# Changing an antibody Fv against a Morganella helix-turn-helix regulator

The target, a helix-turn-helix transcriptional regulator from Morganella (possibly one domain of it): MTNKNIYISAQVGHRIRVIRKSLSISGKQLAQIVGISQQQISRYETGKTTIMVDTLVYISRALNVPVSELLPQHCDNLKTIS

The starting Fv: VH: QVQLQESGPGLVKPSETLSLTCTVSGGSISSGHYLWGWIRQPPGKGLEWIGSIFHTGNANYNPSLKSRVTISVDTSKNQFSLKMNSMTAADTAVYYCARGDFYGSSGRGGYVIFMFAYWGQGTLVTVSS VL: QSALTQPPSVSGAPGQRVAISCTGSSASSGVYDEVHWYQQLPRTAPKLLIYGNSNRASGVPDRFSGSQSGTSASLVITGLQPEDEADYFCQSTDILTNVDVFGTGTKVTVL

The two are predicted to dock like this:
Amino acid sequence: MTNKNIYISAQVGHRIRVIRKSLSISGKQLAQIVGISQQQISRYETGKTTIMVDTLVYISRALNVPVSELLPQHCDNLKTIS
Amino acid sequence: QVQLQESGPGLVKPSETLSLTCTVSGGSISSGHYLWGWIRQPPGKGLEWIGSIFHTGNANYNPSLKSRVTISVDTSKNQFSLKMNSMTAADTAVYYCARGDFYGSSGRGGYVIFMFAYWGQGTLVTVSS
Amino acid sequence: QSALTQPPSVSGAPGQRVAISCTGSSASSGVYDEVHWYQQLPRTAPKLLIYGNSNRASGVPDRFSGSQSGTSASLVITGLQPEDEADYFCQSTDILTNVDVFGTGTKVTVL
Repeated sequence: MTNKNIYISAQVGHRIRVIRKSLSISGKQLAQIVGISQQQISRYETGKTTIMVDTLVYISRALNVPVSELLPQHCDNLKTIS
Repeated sequence: QVQLQESGPGLVKPSETLSLTCTVSGGSISSGHYLWGWIRQPPGKGLEWIGSIFHTGNANYNPSLKSRVTISVDTSKNQFSLKMNSMTAADTAVYYCARGDFYGSSGRGGYVIFMFAYWGQGTLVTVSS
Repeated sequence: QSALTQPPSVSGAPGQRVAISCTGSSASSGVYDEVHWYQQLPRTAPKLLIYGNSNRASGVPDRFSGSQSGTSASLVITGLQPEDEADYFCQSTDILTNVDVFGTGTKVTVL
């Protein structure tokens, strides 16, 4: 994987953590809702591993936000890369 | 077992604001991870999702209604509410509140199922002069 | 337009099988999550019938079953009974917008 994937994953993980904390949802609670380990949530939030698209959708659903809210601001328009 | 009951006026004048409240009993609105939703049904027609809110205040709305809808929560009263501005005759409908439940299954990457598991009885709101 | 399309009506005699389709529009670019089904008896609130495409809610008889194939989901009622005369709605979530969407509804008539 390129350094871009690591950079994007870290920004996505940061957004998850910020939104989760603003909702007073613990990492353990989010893990329970999504059906993964608390350790895996921590790895996502710190950018230590990439997040599969399906998992990102499930996290956005559990946090009740559009999936675009979990993406870096400039990544909202990935379809315009040409 | 959780129960939901809608309350509010049955008649609203055109251009006025609708204000409805859903009272939750048999469980605490803040003691779990649920989405609290409003869904409406015009007479003889289908169901339309208006929006849903998490108990801490985060809401998501139907894009076609978003500009005139606000959903809010009062955890101390175990209630959540709907305000809809600029009512017209087209907004005449039965309004339901509902609890949306999450089910997950363990596995690589996680898995989430979401559905509206419990519904109130509904309240008819008529928009008429 | 993001929509879940159902036939307006289906009918059958007691004991027969009816099926109700629920199809997402490809024009919406809507990739819908799993489909849920609700039964609405006359003058009552909707009741959850099937969730996650095929799981029956508590107390729902075995004659109700759900499935999903491609962009379409199906609710099947076997051994049709007079009390099954109701409106049936599918529901899903548009995964691009995280917006909940109900189907257009199907009236089941028992002849």

The site combines hydrophobic side chains (Leu23, Ile25, Ile33, Val34, Val57, Tyr58) with Arg61, Asn64 and exposed backbone. Heavy and light chain residues carry H: and L:, numbered sequentially along each chain; unprefixed residues are the target's. All structures and effects on binding are computed estimates, untested by experiment. Each step modifies the template, meaning the best design so far.

## Step 1: H:S52E/L:D33S

H:Ser52 in CDR-H2 grazes Asn64, while L:Asp33 in CDR-L1 has no steady contact. The variant is predicted to bind less strongly. No reliable pose emerges, so contacts cannot explain the loss.

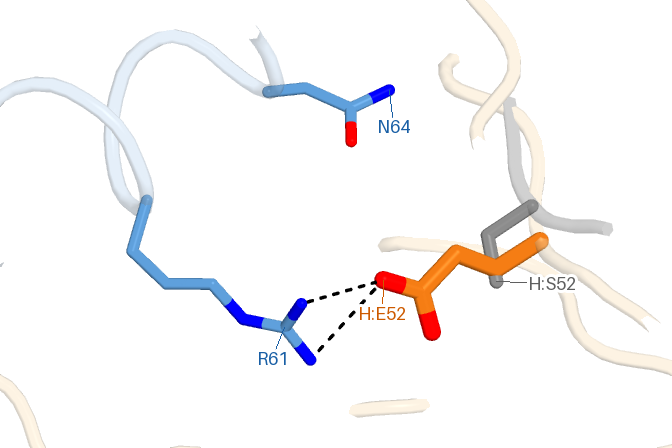
H:S52E with Arg61 and Asn64, showing the old side chain in gray, the new in orange and target residues in blue. The close-ups each come from a single predicted structure, whose polar contacts are dashed; a bond that most other predictions lack is treated as absent in the text.

## Step 2: H:N58Y/H:A59D

In CDR-H2, H:Asn58 packs against Leu23 and hydrogen-bonds to Asn64 through its own backbone, while H:Ala59 only brushes Asn64. With these changes in place, predicted binding falls. The tyrosine rests on Leu23 and Val65 without that bond, and the aspartate finds no partner. The added packing may not repay the lost polar contact.

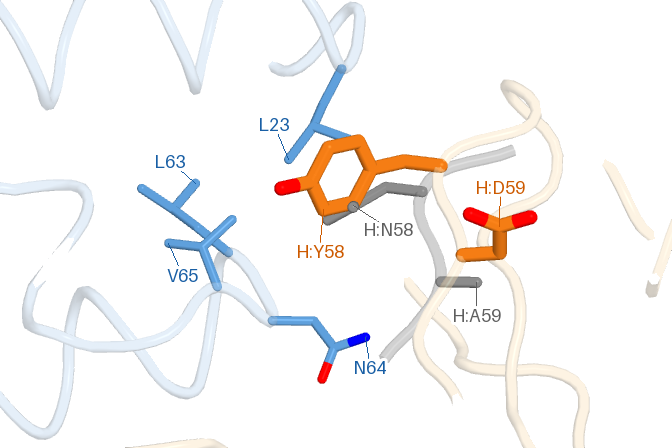
H:N58Y/H:A59D with Leu23, Leu63, Asn64 and Val65.

## Step 3: H:T56S/H:Y111F

H:Thr56 in CDR-H2 leans on Leu23. H:Tyr111 in CDR-H3 packs against Tyr58 and shares a backbone hydrogen bond with Val34. Judged against the template, the variant's modeled hold is looser. The serine trades packing for a bond to Leu23's backbone, and the phenylalanine keeps Tyr58 but loses Val34. Either loss could be responsible.

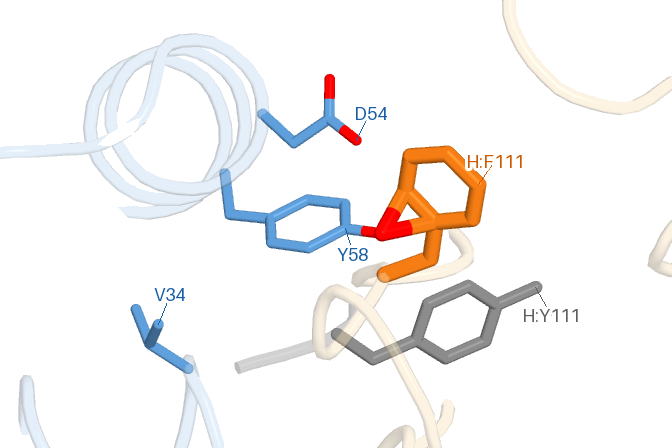
H:Y111F with Val34, Asp54 and Tyr58.

## Step 4: H:G107Y/H:F114Y/L:D33E

In CDR-H3, H:Gly107 skims Gly35 and H:Phe114 lies against Arg61; L:Asp33 has no lasting contact. This variant is expected to bind more weakly. Its pose is uncertain, and since every side chain grows, crowding is possible but unproven.

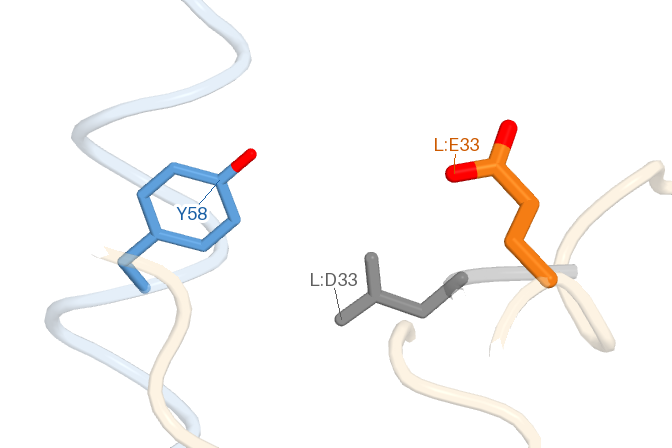
L:D33E with Tyr58.

## Step 5: H:S105R/L:L96F

H:Ser105 in CDR-H3 lightly touches Val34 and Gly35, as L:Leu96 in CDR-L3 does Val67. With both changes in place, predicted binding rises, and the variant becomes the template.

The arginine stays peripheral, while L:Phe96 packs against Val67 and forms a backbone hydrogen bond with it. L:Thr93 and L:Asn98 stop packing on Arg61. An aromatic ring suits a hydrophobic neighbor like valine, making it the likelier contributor, though neither change is tested alone.

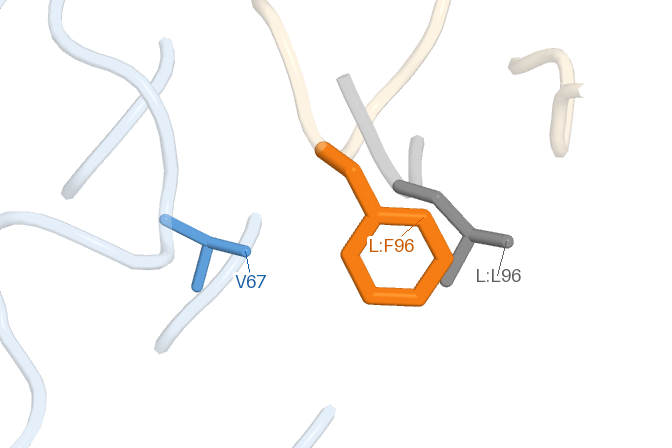
L:L96F with Val67.

## Step 6: H:T56D/H:N58D

H:Thr56 and H:Asn58 both rest against Leu23. Relative to the template, the predicted hold is far looser. No dependable pose is found. Carboxylates are costly to strip of water, so they plausibly make poor neighbors for a leucine.

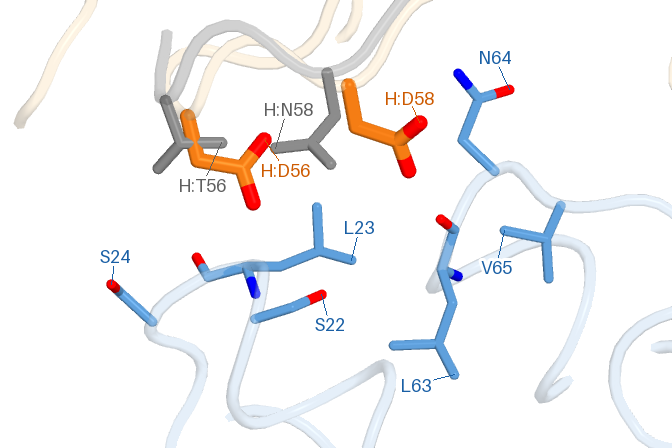
H:T56D/H:N58D laid onto the earlier design's pose, with Ser22, Leu23, Ser24 and Asn64.

## Step 7: H:G104W/L:I95V/L:F96I

H:Gly104 in CDR-H3 grazes Ile33. In CDR-L3, L:Ile95 packs against Val57, and L:Phe96 holds Val67. The variant is predicted to bind much less strongly. Its placement is unresolved, so the bulky tryptophan and the smaller light chain residues all remain suspects.

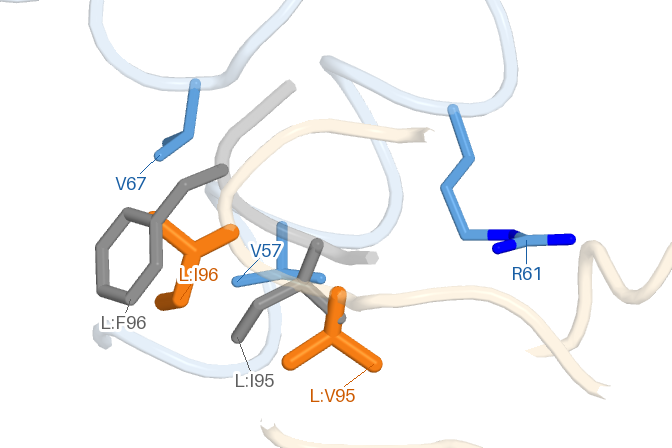
L:I95V/L:F96I with Val57, Arg61 and Val67.

## Step 8: H:L35W

H:Leu35 in CDR-H1 packs against Asn64. With tryptophan in place, predicted binding falls sharply. The model settles on no clear pose. This lone change suggests that the space beside Asn64 fits leucine but not an indole ring.

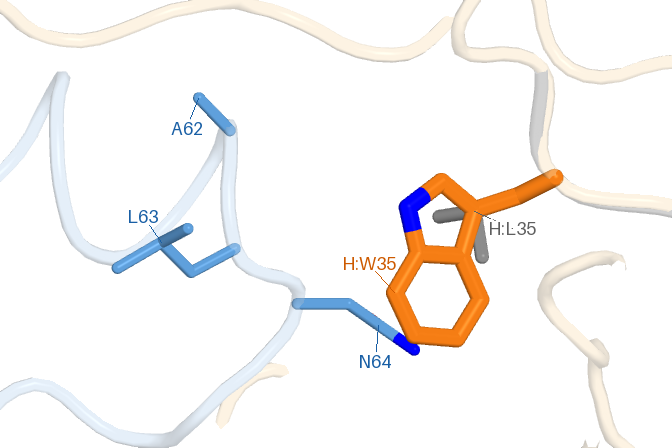
H:L35W laid onto the earlier design's pose, with Ala62, Leu63 and Asn64.

## Step 9: H:S52I/H:N58D

H:Ser52 just reaches Asn64, and H:Asn58 sits against Leu23. Compared with the template, the modeled grip is much looser. There is no trustworthy pose to inspect. H:N58D recurs from step 6, which casts suspicion on that charge without clearing the isoleucine.

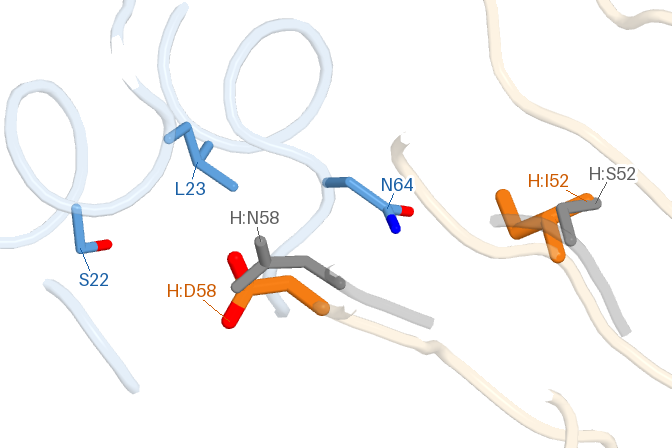
H:S52I/H:N58D with Ser22, Leu23 and Asn64.

## Step 10: H:G109S/H:Y111F

The backbone of H:Gly109 in CDR-H3 hydrogen-bonds to Thr55, and H:Tyr111 engages Val34 and Tyr58. The variant is expected to bind far less strongly.

The serine loses Thr55, and the phenylalanine again keeps Tyr58 without the Val34 bond. Elsewhere, H:Phe54 leaves Leu23 and H:Phe102 leaves Ile33 and Ala62, although L:Asn98 regains its packing on Arg61. Glycine allows backbone angles that other residues resist, so the loop may have lost its shape.

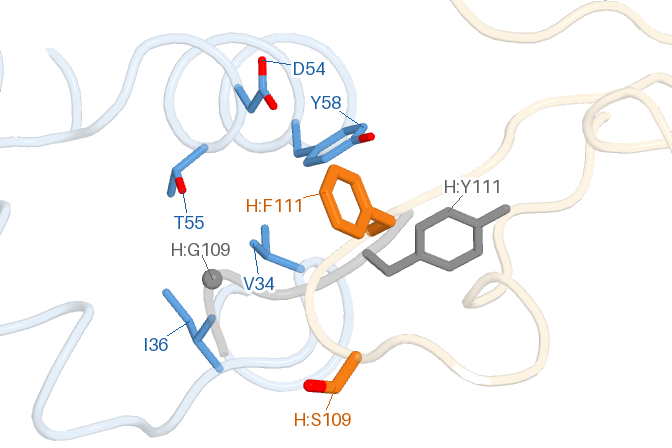
H:G109S/H:Y111F with Val34, Thr55 and Tyr58.

## Step 11: H:S52R/H:R105D/L:T97N

All these residues make only glancing contact: H:Ser52 with Asn64, H:Arg105 with Val34 and Gly35, and L:Thr97 in CDR-L3 with Pro66. With the changes in place, predicted binding drops steeply. No convincing pose remains to explain why, but lightly touching positions are apparently not all free to vary.

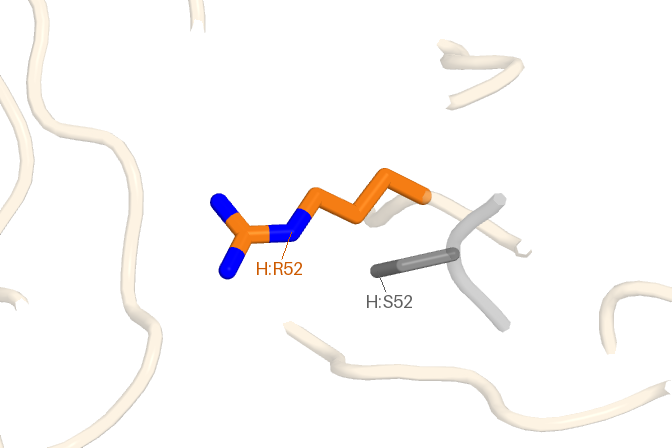
H:S52R, with no target residue close enough to draw.

## Step 12: H:G104R

H:Gly104 makes only faint contact with Ile33. Judged against the template, the variant's predicted hold is far looser.

The arginine bonds to the backbone of Gln32 and Ile33 and packs against Gly35, and some new contacts form elsewhere. However, H:His33 loses Ile25, H:Phe54 loses Leu23 and H:Phe102 loses Ile33. In this setting, accommodating the long side chain seems to cost valuable hydrophobic packing.

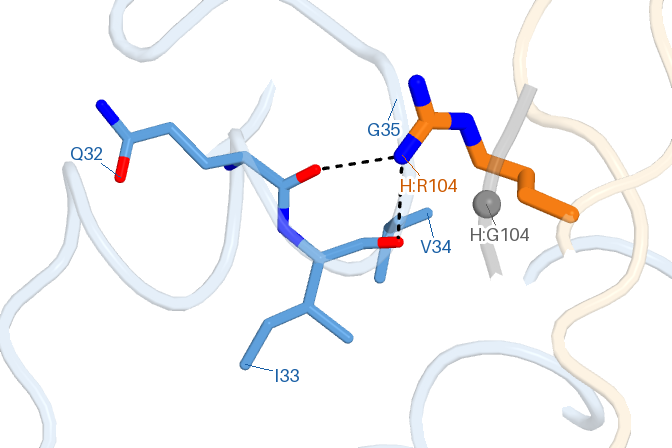
H:G104R with Gln32, Ile33, Val34 and Gly35.

## Step 13: H:Y111G

H:Tyr111 meets Tyr58 with its ring and Val34 with its backbone. The glycine variant is predicted to bind more strongly, and it becomes the template.

The Tyr58 packing goes, but the Val34 bond survives. H:Gly104 gains a backbone bond with Ile33, and L:Thr93 engages Arg61 as L:Asp33 gives up a salt bridge there. Together with the phenylalanine variants, this suggests that the backbone bond matters more than the ring. Glycine may let the loop settle closer.

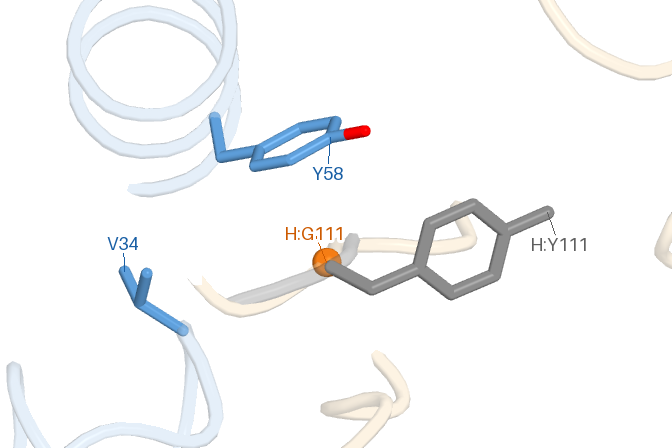
H:Y111G with Val34 and Tyr58.

## Step 14: H:F54Y/H:N60R/H:G104R

In CDR-H2, H:Phe54 now packs against Leu23, Leu63 and Asn64, and H:Asn60 grazes Asn64. H:Gly104 has its backbone bond to Ile33. With these changes in place, predicted binding rises, and all are carried forward.

H:Tyr54 covers Leu23 and Ile25, while H:Arg60 packs against Asn64 and hydrogen-bonds to it. H:Arg104 bonds to Gln32's backbone and rests on Gln32 and Val34. H:Asn58 gains bonds to the backbone of Leu63 and Asn64, though some contacts with Arg61 and Ala62 disappear.

The richer network around Asn64 is a plausible cause. H:G104R fared poorly alone, so either H:Gly111 and the accompanying changes make it useful, or they outweigh its cost.

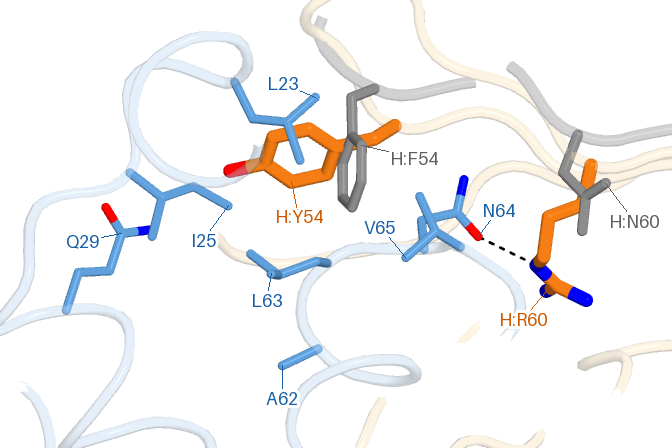
H:F54Y/H:N60R with Leu23, Ile25, Leu63 and Asn64.

## Step 15: H:A59G/L:I95A

H:Ala59 brushes Asn64, and L:Ile95 by now only skims Val57 and Arg61. Against the template, the modeled hold is firmer, so this variant takes over.

Both new residues touch the target only lightly, with the alanine also reaching Val67. H:Thr56 gains a bond to Leu23's backbone, while H:Val112 and L:Asp33 lose contacts with Arg61. Smaller residues might ease the fit, but the contacts offer no clear explanation.

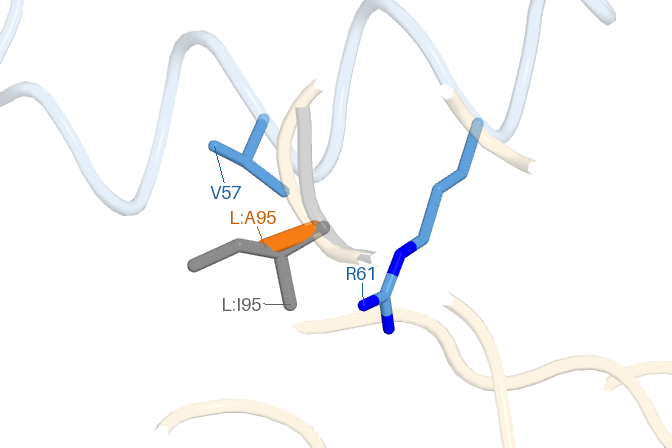
L:I95A with Val57 and Arg61.

## Step 16: H:S52T/H:G111P/L:A95R

H:Ser52 grazes Asn64, H:Gly111 bonds to Val34's backbone, and L:Ala95 lightly meets Val57, Arg61 and Val67. The variant is expected to bind much more weakly.

The threonine and arginine make only marginal contact. Proline packs against Tyr58 but loses the Val34 bond, perhaps because it has no backbone NH and stiffens the loop. H:His33 and H:Asn58 also lose bonds to the target's backbone, despite gains by H:Tyr54 and H:Phe102. This fits the pattern at H:111 without isolating proline as the cause.

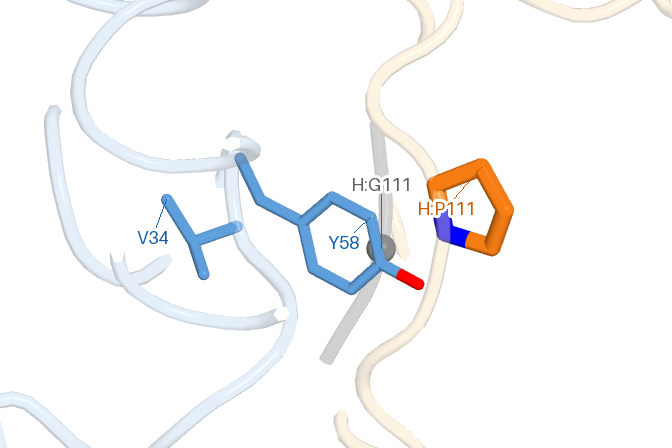
H:G111P with Val34 and Tyr58.

## Step 17: H:R108K/L:N55K

H:Arg108 in CDR-H3 packs against Met52, while L:Asn55 in CDR-L2 has no stable contact. With the lysines in place, predicted binding stays about level, and the template is kept. H:Lys108 only brushes Met52 and L:Lys55 remains unengaged, hinting that the Met52 packing contributes little.

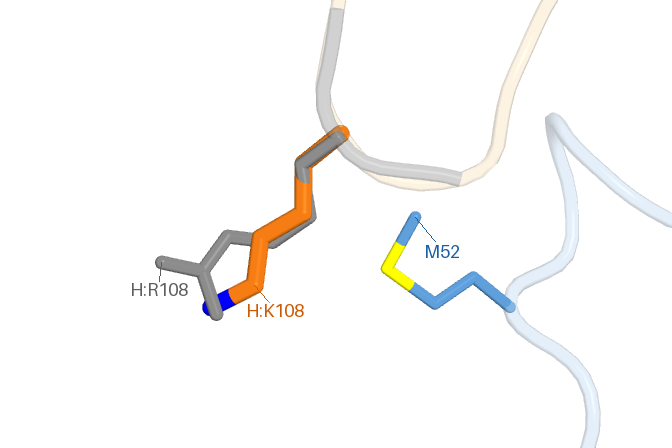
H:R108K with Met52.

## The resulting design

The best design overall comes from step 15: VH: QVQLQESGPGLVKPSETLSLTCTVSGGSISSGHYLWGWIRQPPGKGLEWIGSIYHTGNGRYNPSLKSRVTISVDTSKNQFSLKMNSMTAADTAVYYCARGDFYRRSGRGGGVIFMFAYWGQGTLVTVSS VL: QSALTQPPSVSGAPGQRVAISCTGSSASSGVYDEVHWYQQLPRTAPKLLIYGNSNRASGVPDRFSGSQSGTSASLVITGLQPEDEADYFCQSTDAFTNVDVFGTGTKVTVL

It carries H:F54Y/H:A59G/H:N60R/H:G104R/H:S105R/H:Y111G and L:I95A/L:L96F. Its interface is modeled with confidence, and it is predicted to bind far better than the starting Fv.

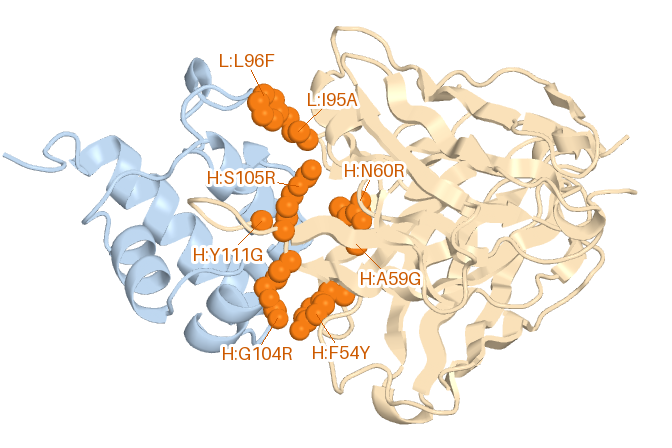
The final complex, with the target in pale blue, the binder in pale orange and side chains that differ from the start as orange spheres.

## What this target wants

The predictions favor hydrophobic cover for the target's nonpolar side chains. H:Tyr54 and H:Thr56 sit on Leu23, with the tyrosine also reaching Ile25. H:His33, H:Phe102 and H:Val112 surround Ile33, and the valine extends to Val34 and Tyr58. L:Phe96 covers Val57, and H:Phe114 lies against Arg61.

They also favor hydrogen bonds to the target's backbone: H:Thr56 to Leu23, H:Gly111 to Val34, H:His33 to Ala62, H:Asn58 to Leu63 and Asn64, L:Asn98 to Val65, and L:Phe96 to Val67. Glycines at H:109 and H:111 appear to help CDR-H3 reach Thr55 and Val34. Asn64 accepts leucine at H:35 and a long hydrogen-bond donor at H:60, while arginine at H:104 appears in an improved design only alongside other changes.

The models argue against tryptophan at H:35. With less certainty, because the changes come in groups, they also disfavor aspartates beside Leu23, anything larger than serine at H:52, and changes that break the backbone bond to Val34.